Researcher: The target is Protein C10 from an unclassified Amoebophrya, possibly just one domain of it: MPPQLTPEQAKTALDEIWNRFQQPGNKKKLTDLVDECNNAENPMMAKMQKFPAAVTEIVGDLMAALGFQETELMMGVFQIQMHAAKDPDMQHKVGFLMQAFTGNMPSEKSCDAGCCEAEVCD

The starting design is an 86-residue minibinder: MSEKELEEIFERILDKALRRFERKRKKLKSKRDRRKLNGLEFLFMLVVRTAWKAILKESGGALDEDEVEAFEEWADELADEALDAV

Predicted structure:
């Protein structure tokens, strides 16, 4: 029943999600949420409980405009990730977002460039 | 089915898929590909749990075996797509 995103729709949606994530307020909220969840007794359970609400807050209207009902919102995000995995232009944006969502907060200098002393990321 | 039985079934469905993600992760040699898989796995868990909660709420906590089997098949297909993407 959920809609199927075209590659073009997924790309446009990802760009909008990326722009929203880059806003300092949203980025800080996600960073704080990840840190809070990672300090919980069961970090994965905390993320599963709190992340759908956070995602809805950030992209709910975007997903609704694409035809995803409230219960299907995470499927819409998942479809965007699926398209991104196949499209090199999308992969780096989704990669940053997915690292942030898994508690590996990316920085522009932390994982690649020799100009930062990146932690060994496991 | 009882509430306890449904909870155990969900955990089994999720664990089955998570073991598939783990096997794929062990085959990936690139740290970048492992990070992609980790992100997809996390998103998969969110999607599946959210969907499970939604159908339980819609059914008033009373899923039958056919509905559970349909959910499991759907979750398996979703996992297939994620694993194939990496």

What is the site like?

Modeller: It is a mostly helical surface, rich in methionine, that includes the target's Met44 to Pro52 and Glu70 to Lys86 stretches, plus Met98, Phe101 and Thr102. The starting design has no reliable placement on the target. All structures and binding effects here are computed estimates, untested by experiment.

Researcher: Would Phe42 to Gln, in the binder's second helix, be a step backward?

Modeller: Yes, predicted binding worsens. Neither version settles into a trustworthy pose, so contacts can't explain it. The swap trades an aromatic ring for a polar amide, which may remove useful hydrophobic surface.

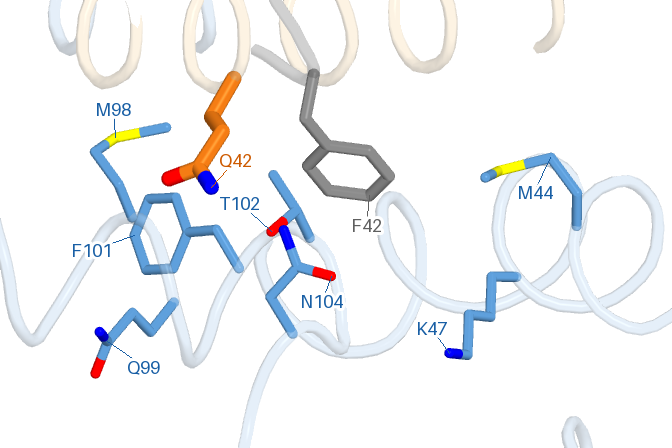
Phe42 to Gln near the target's Met44, Lys47 and Phe101, with the old side chain gray, the new one orange and target residues blue. The close-ups each come from a single predicted structure, whose polar contacts are dashed; the discussion ignores those that don't recur across predictions.

Researcher: Is there any binding benefit from Val47 to Thr and Thr50 to Ile in the second helix, with Glu81 to Ile and Ala85 to Thr in the third?

Modeller: None; the set is a predicted liability. The placement remains uncertain, and with four swaps together, none can take the blame alone.

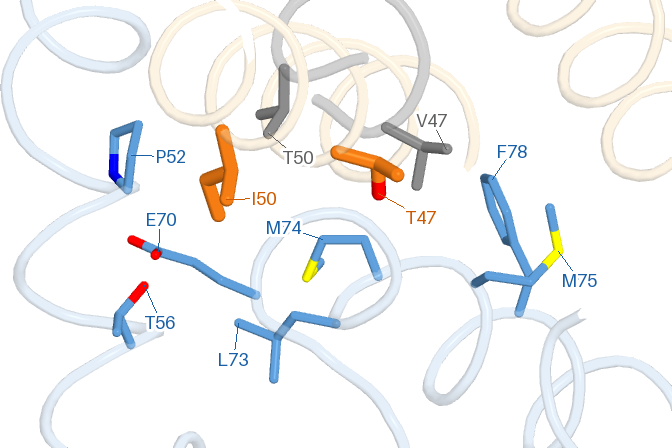
Val47 to Thr and Thr50 to Ile, with the target's Pro52, Met74, Met75 and Phe78.

Researcher: Tell me whether Leu43 to Lys, in the second helix, raises, lowers or preserves binding.

Modeller: It lowers it in the prediction. Again there is no dependable pose to read. A long, charged side chain would be costly if this position has to be buried, but that is an inference. The starting design remains the running best.

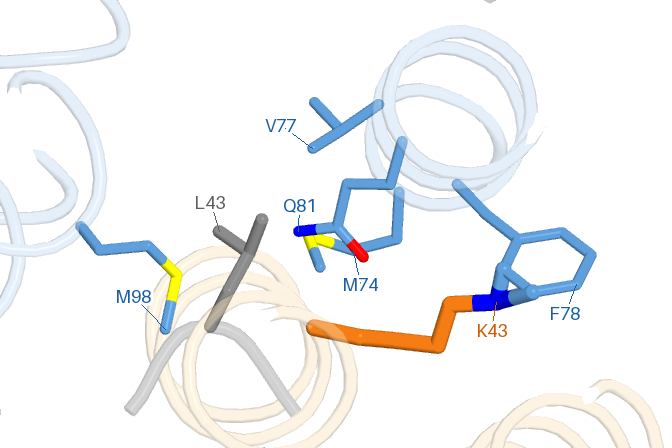
Leu43 to Lys, with the target's Val77, Phe78, Gln81 and Met98.

Researcher: Is binding worse or better with Arg32 to Glu, early in the second helix?

Modeller: Better, by the prediction, and this becomes the running best. The binder now has a readable pose, in which Glu32 only grazes the target's Gln91. So light a contact doesn't explain the gain. This stretch of the binder is crowded with lysine and arginine, and an acid might ease their mutual repulsion.

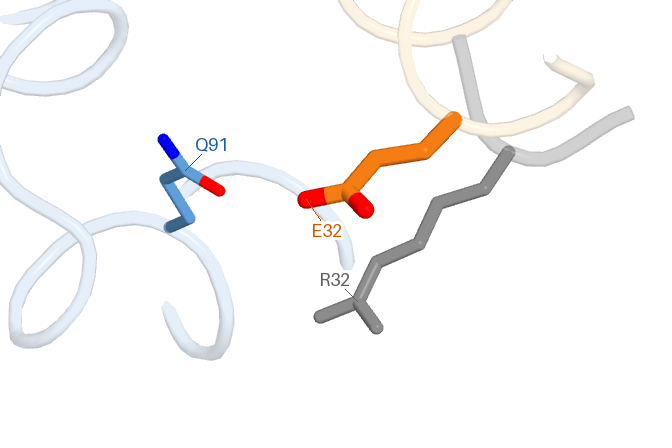
Arg32 to Glu, beside the target's Gln91.

Researcher: Would Thr50 to Gln, farther along that helix, set the binder back?

Modeller: No, it is a large predicted step forward, and it is kept. Thr50 only brushes the target's Pro52, Thr71 and Met74. Gln50 lies against Thr71 and Met74 and hydrogen bonds to the backbone of Glu70 and Met74. Its longer side chain apparently brings an amide within reach of backbone groups that threonine misses. The gain comes even though the binder's Met45 loses its contact with the target's Met48, and its Leu46 leaves the target's Pro52.

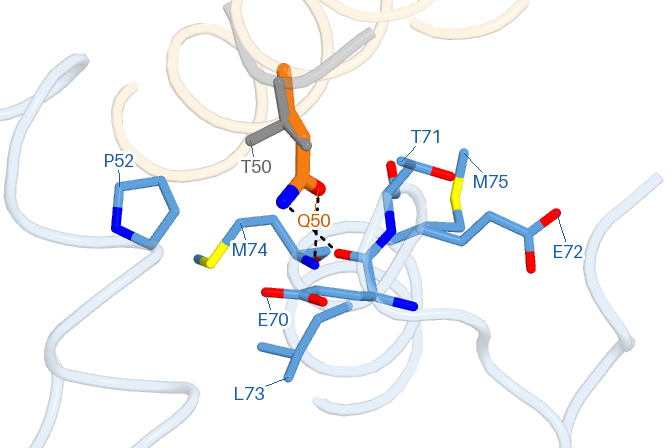
Thr50 to Gln, with the target's Pro52, Glu70, Thr71 and Met74.

Researcher: Does binding gain anything from Arg35 to Trp, near the start of the second helix?

Modeller: No, it is expected to suffer. Arg35 skims the target's Gly95, whereas Trp35 rests against the target's Gln99. The contacts don't account for the loss, though a large hydrophobic ring may be a poor replacement for a charge at the edge of the interface.

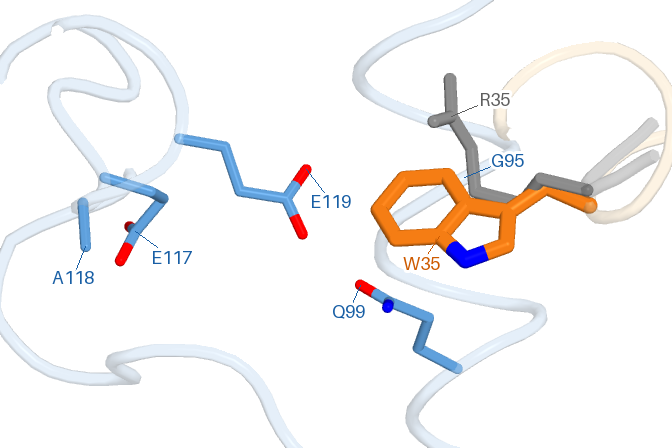
Arg35 to Trp, with the target's Gly95 and Gln99.

Researcher: Does Phe42 to Trp raise, lower or preserve binding?

Modeller: It lowers predicted binding sharply. In the running best, Phe42 nestles among the target's Met44, Lys47, Phe51 and Phe101. Trp42 keeps Met44 and Lys47 and reaches Met48 and Thr102, but loses both phenylalanines. The larger ring probably can't sit where it would meet those aromatic partners.

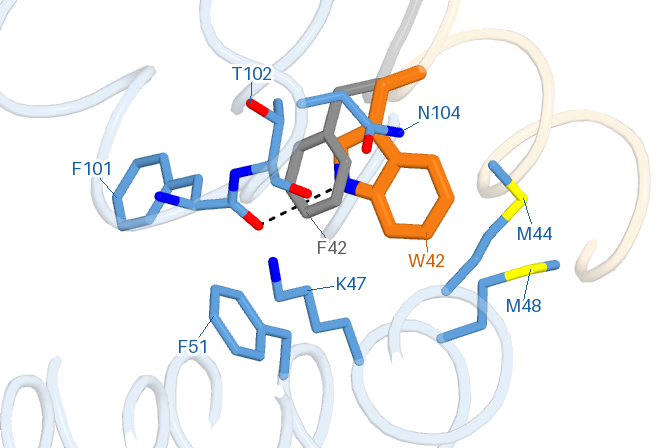
Phe42 to Trp, with the target's Met44, Lys47, Met48, Phe51, Phe101 and Thr102.

Researcher: Is the design worse or better with Arg49 to Tyr, also in the second helix?

Modeller: Better in the model, so Tyr49 is carried forward. Arg49 leans on the target's Met48 alone, while Tyr49 spreads across the target's Met45, Met48 and Gln49. The binder's own Met45 also regains its contact with Met48. A flat aromatic face plausibly suits these flexible methionines better than a charged side chain does.

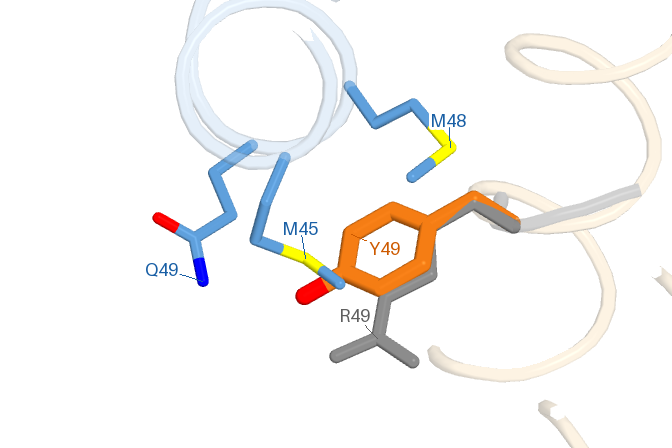
Arg49 to Tyr, with the target's Met45, Met48 and Gln49.

Researcher: Would it be a step backward to combine Leu43 to Thr, Met45 to Ala, Asp64 to Thr and Glu81 to Gln?

Modeller: No, a predicted step forward, and all four join the running best. Leu43 contacts the target's Val77, Phe78, Gln81 and Met98. Thr43 gives up Met98, keeps the rest and adds a hydrogen bond to Gln81. The backbone of the binder's Gly39 now bonds to that same glutamine.

Ala45 has only a faint touch on the target's Met44 and Met48, where the binder's methionine sat firmly. Position 64, in a loop, has no lasting target contact either way. On the third helix, the binder's new Gln81 settles against the target's Met82, which Glu81 only grazed. The added hydrogen bonds may matter, but no swap is tested alone.

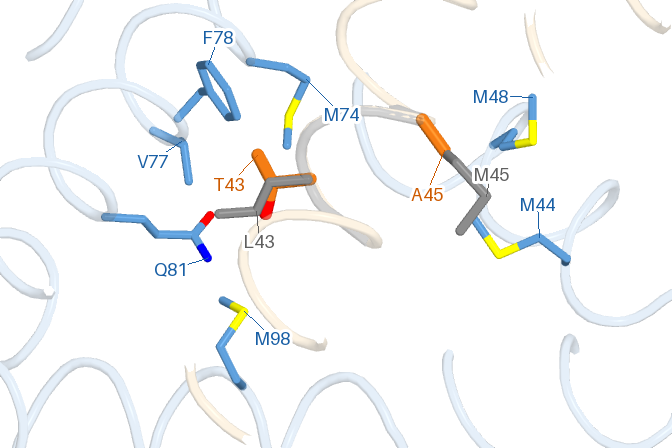
Leu43 to Thr and Met45 to Ala, with the target's Met44, Met48, Val77, Phe78, Gln81 and Met98.

Researcher: Any binding benefit from Leu40 to Phe, Phe42 to Arg, Phe44 to Glu and Ala85 to Ile together?

Modeller: None. They are a severe predicted liability, and the binder no longer has a credible pose. In the running best, Leu40 lies against the target's Phe78, Gln81 and Met82, Phe42 occupies its partly aromatic pocket, Phe44 brushes the target's Phe78, and the binder's Ala85 meets the target's Met82. Putting charges on this largely hydrophobic face is a likely cause, although the two bulkier replacements could contribute.

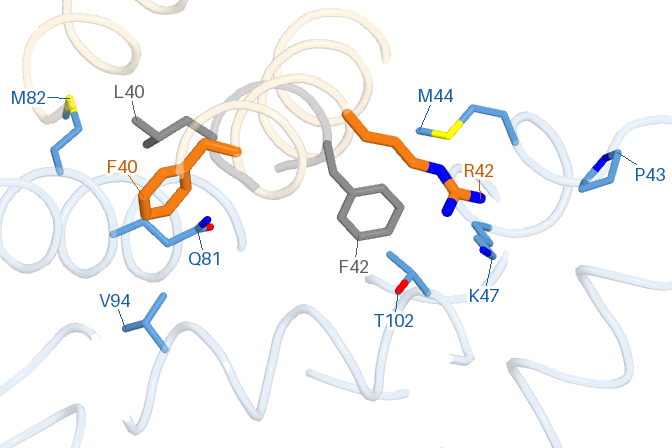
Phe42 to Arg and Leu40 to Phe, laid onto the earlier design's pose, with the target's Met44, Lys47, Gln81 and Met82.

Researcher: Say whether Leu46 to Phe, Tyr49 to Met, Gln50 to Glu and Gln81 to Met jointly raise, lower or preserve binding.

Modeller: They lower it greatly in the prediction. Leu46 contacts the target's Met48, Phe51 and Met74, and Phe46 extends that to Met44, Lys47 and Pro52. Met49 holds on to Met48 but loses the target's Met45 and Gln49. Glu50 hydrogen bonds to the backbone of the target's Leu73 and Met74, losing the bond to Glu70, and lies against the target's Glu72. The binder's Met81 keeps the contact with the target's Met82, and its Phe42 picks up the target's Thr102.

Crowding at 46, lost coverage at 49 and an acid beside an acid at 50 are all possible causes. A wider set of contacts need not mean a better fit.

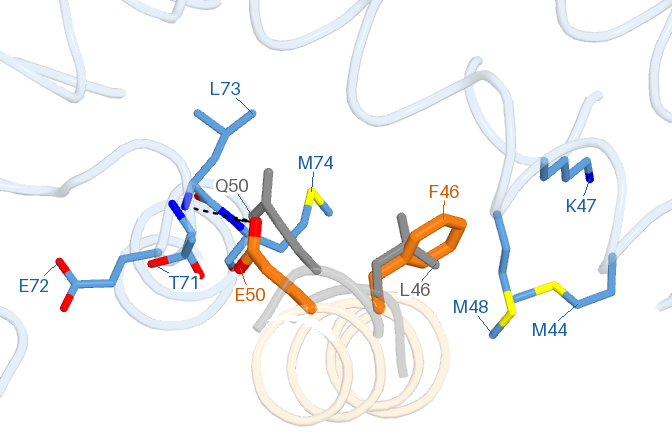
Gln50 to Glu and Leu46 to Phe, with the target's Met44, Lys47, Met48, Thr71, Glu72, Leu73 and Met74.

Researcher: Is binding worse or better with Glu11 to Met, in the first helix?

Modeller: Neither; the prediction is about unchanged. Glu11 has no persistent partner on the target, while Met11 reaches the target's Met45, and the binder's Phe42 again touches the target's Thr102. These additions seem too peripheral to matter, and the running best keeps Glu11.

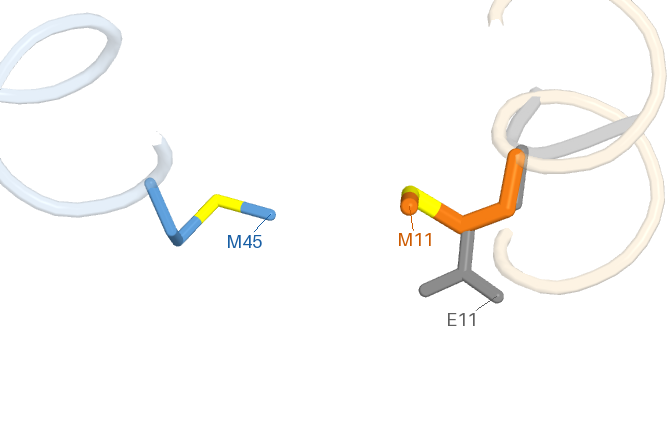
Glu11 to Met, beside the target's Met45.

Researcher: Would Ser2 to Thr, at the binder's amino terminus, be a step backward?

Modeller: No, in the model it is more like standing still. Neither residue stays in contact with the target. The touch between the binder's Phe42 and the target's Thr102 appears here too, so it probably owes little to this distant swap. Ser2 stays.

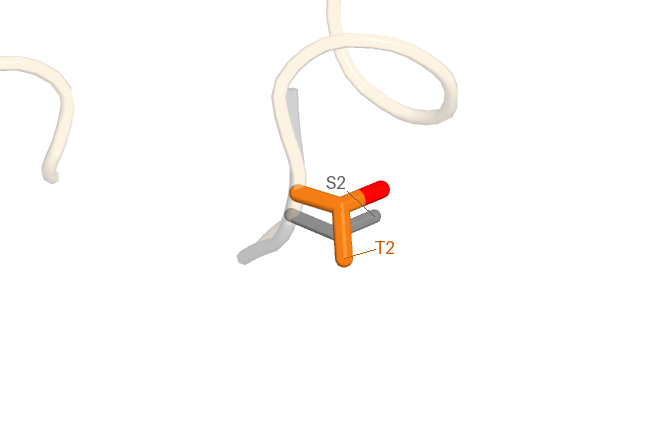
Ser2 to Thr, with no target residue close enough to be drawn.

Researcher: Is there any benefit from Phe44 to Ala, Ala45 to Lys, Trp74 to Phe and Ala82 to Gly?

Modeller: Yes, a predicted benefit, and this becomes the running best. On the second helix, Ala44 sits against the target's Phe78, which the much larger Phe44 only brushed. Lys45 firms up the faint contacts with the target's Met44 and Met48, presumably through its hydrocarbon stem. On the third helix, Phe74 meets the target's Met75 more fully than Trp74 did.

Some contacts fade: Gly82 only skims the target's Phe78 and Met82, where Ala82 rested on Phe78, and the binder's Val47 loses Phe78. Trimming bulk may let the helices seat more closely, but the credit belongs to the set.

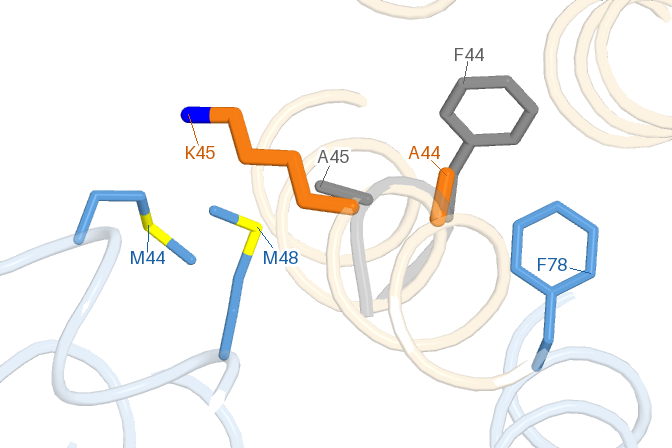
Ala45 to Lys and Phe44 to Ala, with the target's Met44, Met48 and Phe78.

Researcher: Does Leu40 to Phe on its own raise, lower or preserve binding?

Modeller: It lowers the computed binding. Phe40 keeps leucine's contacts with the target's Phe78, Gln81 and Met82 and adds the target's Ala85. The binder's Gln50 also gains the target's Pro52, and its Gln81 gains the target's Phe78. However, the binder's Lys36 loses both its packing and its backbone hydrogen bond with the target's Ala85, and the binder's Ala85 parts from the target's Met82. The ring seems to displace neighbors that were already well placed.

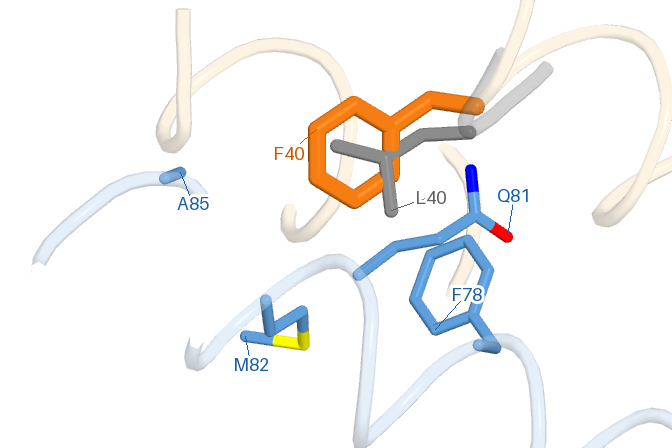
Leu40 to Phe, with the target's Phe78, Gln81, Met82 and Ala85.

Researcher: Is binding worse or better with Phe42 to Met?

Modeller: Much worse, as predicted. Phe42 contacts the target's Met44, Lys47, Phe51, Phe101 and Thr102, and Met42 retains only Phe51. The binder's Tyr49 also loses the target's Met45. Since tryptophan and glutamine fare worse here too, the pocket seems to need the size and flat shape of a phenyl ring, beyond simple hydrophobicity.

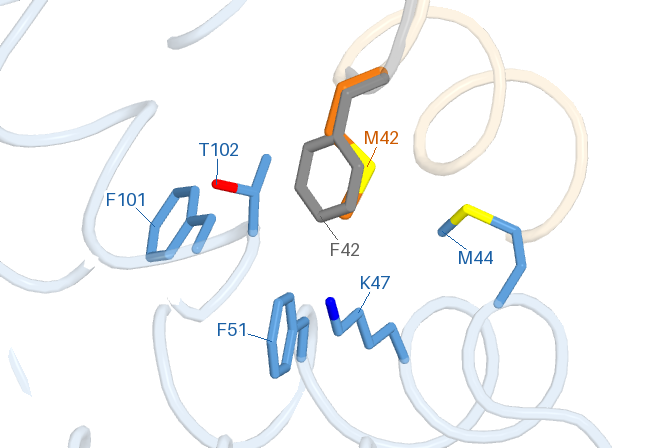
Phe42 to Met, with the target's Met44, Lys47, Phe51, Phe101 and Thr102.

Researcher: Would Lys26 to Arg, in the first helix, cost the binder anything?

Modeller: No, predicted binding stays about level. The swap preserves the positive charge, and neither side chain holds a contact with the target. The running best keeps Lys26.

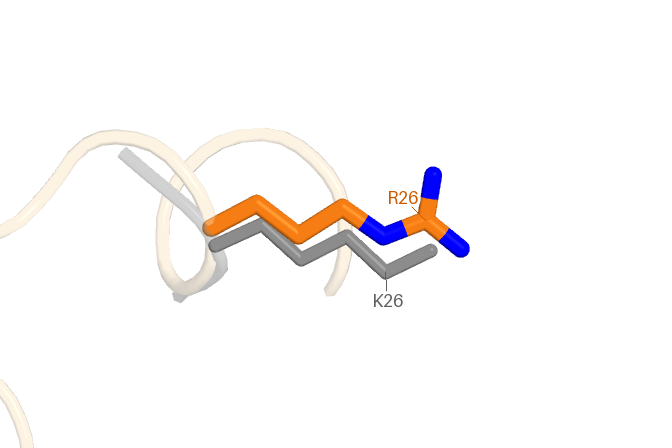
Lys26 to Arg, with no target residue close enough to be drawn.

Researcher: Which design is best overall?

Modeller: The one carrying Glu32, Thr43, Ala44, Lys45, Tyr49, Gln50, Thr64, Phe74, Gln81 and Gly82. Its predicted binding is far better than that of the start, and its interface is modelled with confidence.

Its sequence is: MSEKELEEIFERILDKALRRFERKRKKLKSKEDRRKLNGLEFTAKLVVYQAWKAILKESGGALTEDEVEAFEEFADELADQGLDAV

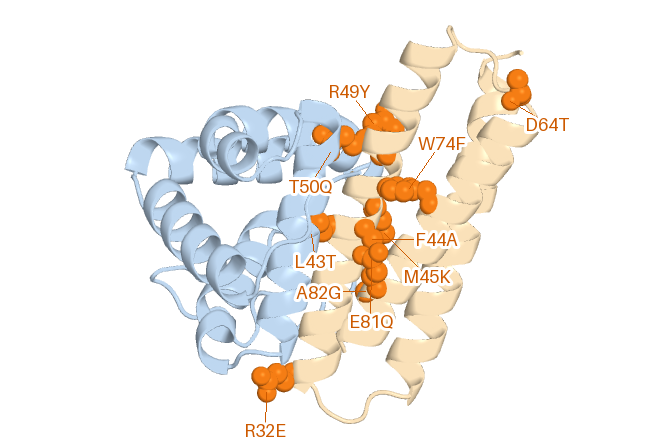
The whole final complex, with the target pale blue, the binder pale orange and the side chains that differ from the start as orange spheres.

Researcher: So what does this target want from a binder?

Modeller: The predictions favor one helix laid across the methionine-rich surface, with closely fitted nonpolar side chains and a few hydrogen bonds. They favor phenylalanine at binder position 42, against the target's Phe51 and Phe101, and glutamine at 50, reaching the backbone of the target's Glu70 and Met74. Tyrosine at 49 covers the target's Met45 and Met48, and leucine at 40 fits beside the target's Phe78 and Met82 while leaving room for the binder's Lys36. Glutamate is preferred to arginine at 32, for reasons the contacts leave unclear.

The evidence is less direct for leucine at 46 and for the swaps made in groups: threonine at 43 bonding to the target's Gln81, alanine at 44, lysine at 45, and Phe74 and Gln81 on the third helix, meeting the target's Met75 and Met82.

The predictions argue against replacing Phe42, against lysine at 43, and against phenylalanine at 40 or tryptophan at 35. Acids at 44 and 50 are suspect, though each appears only in a combination. The swaps tried in the first helix and at the amino terminus offer no predicted gain.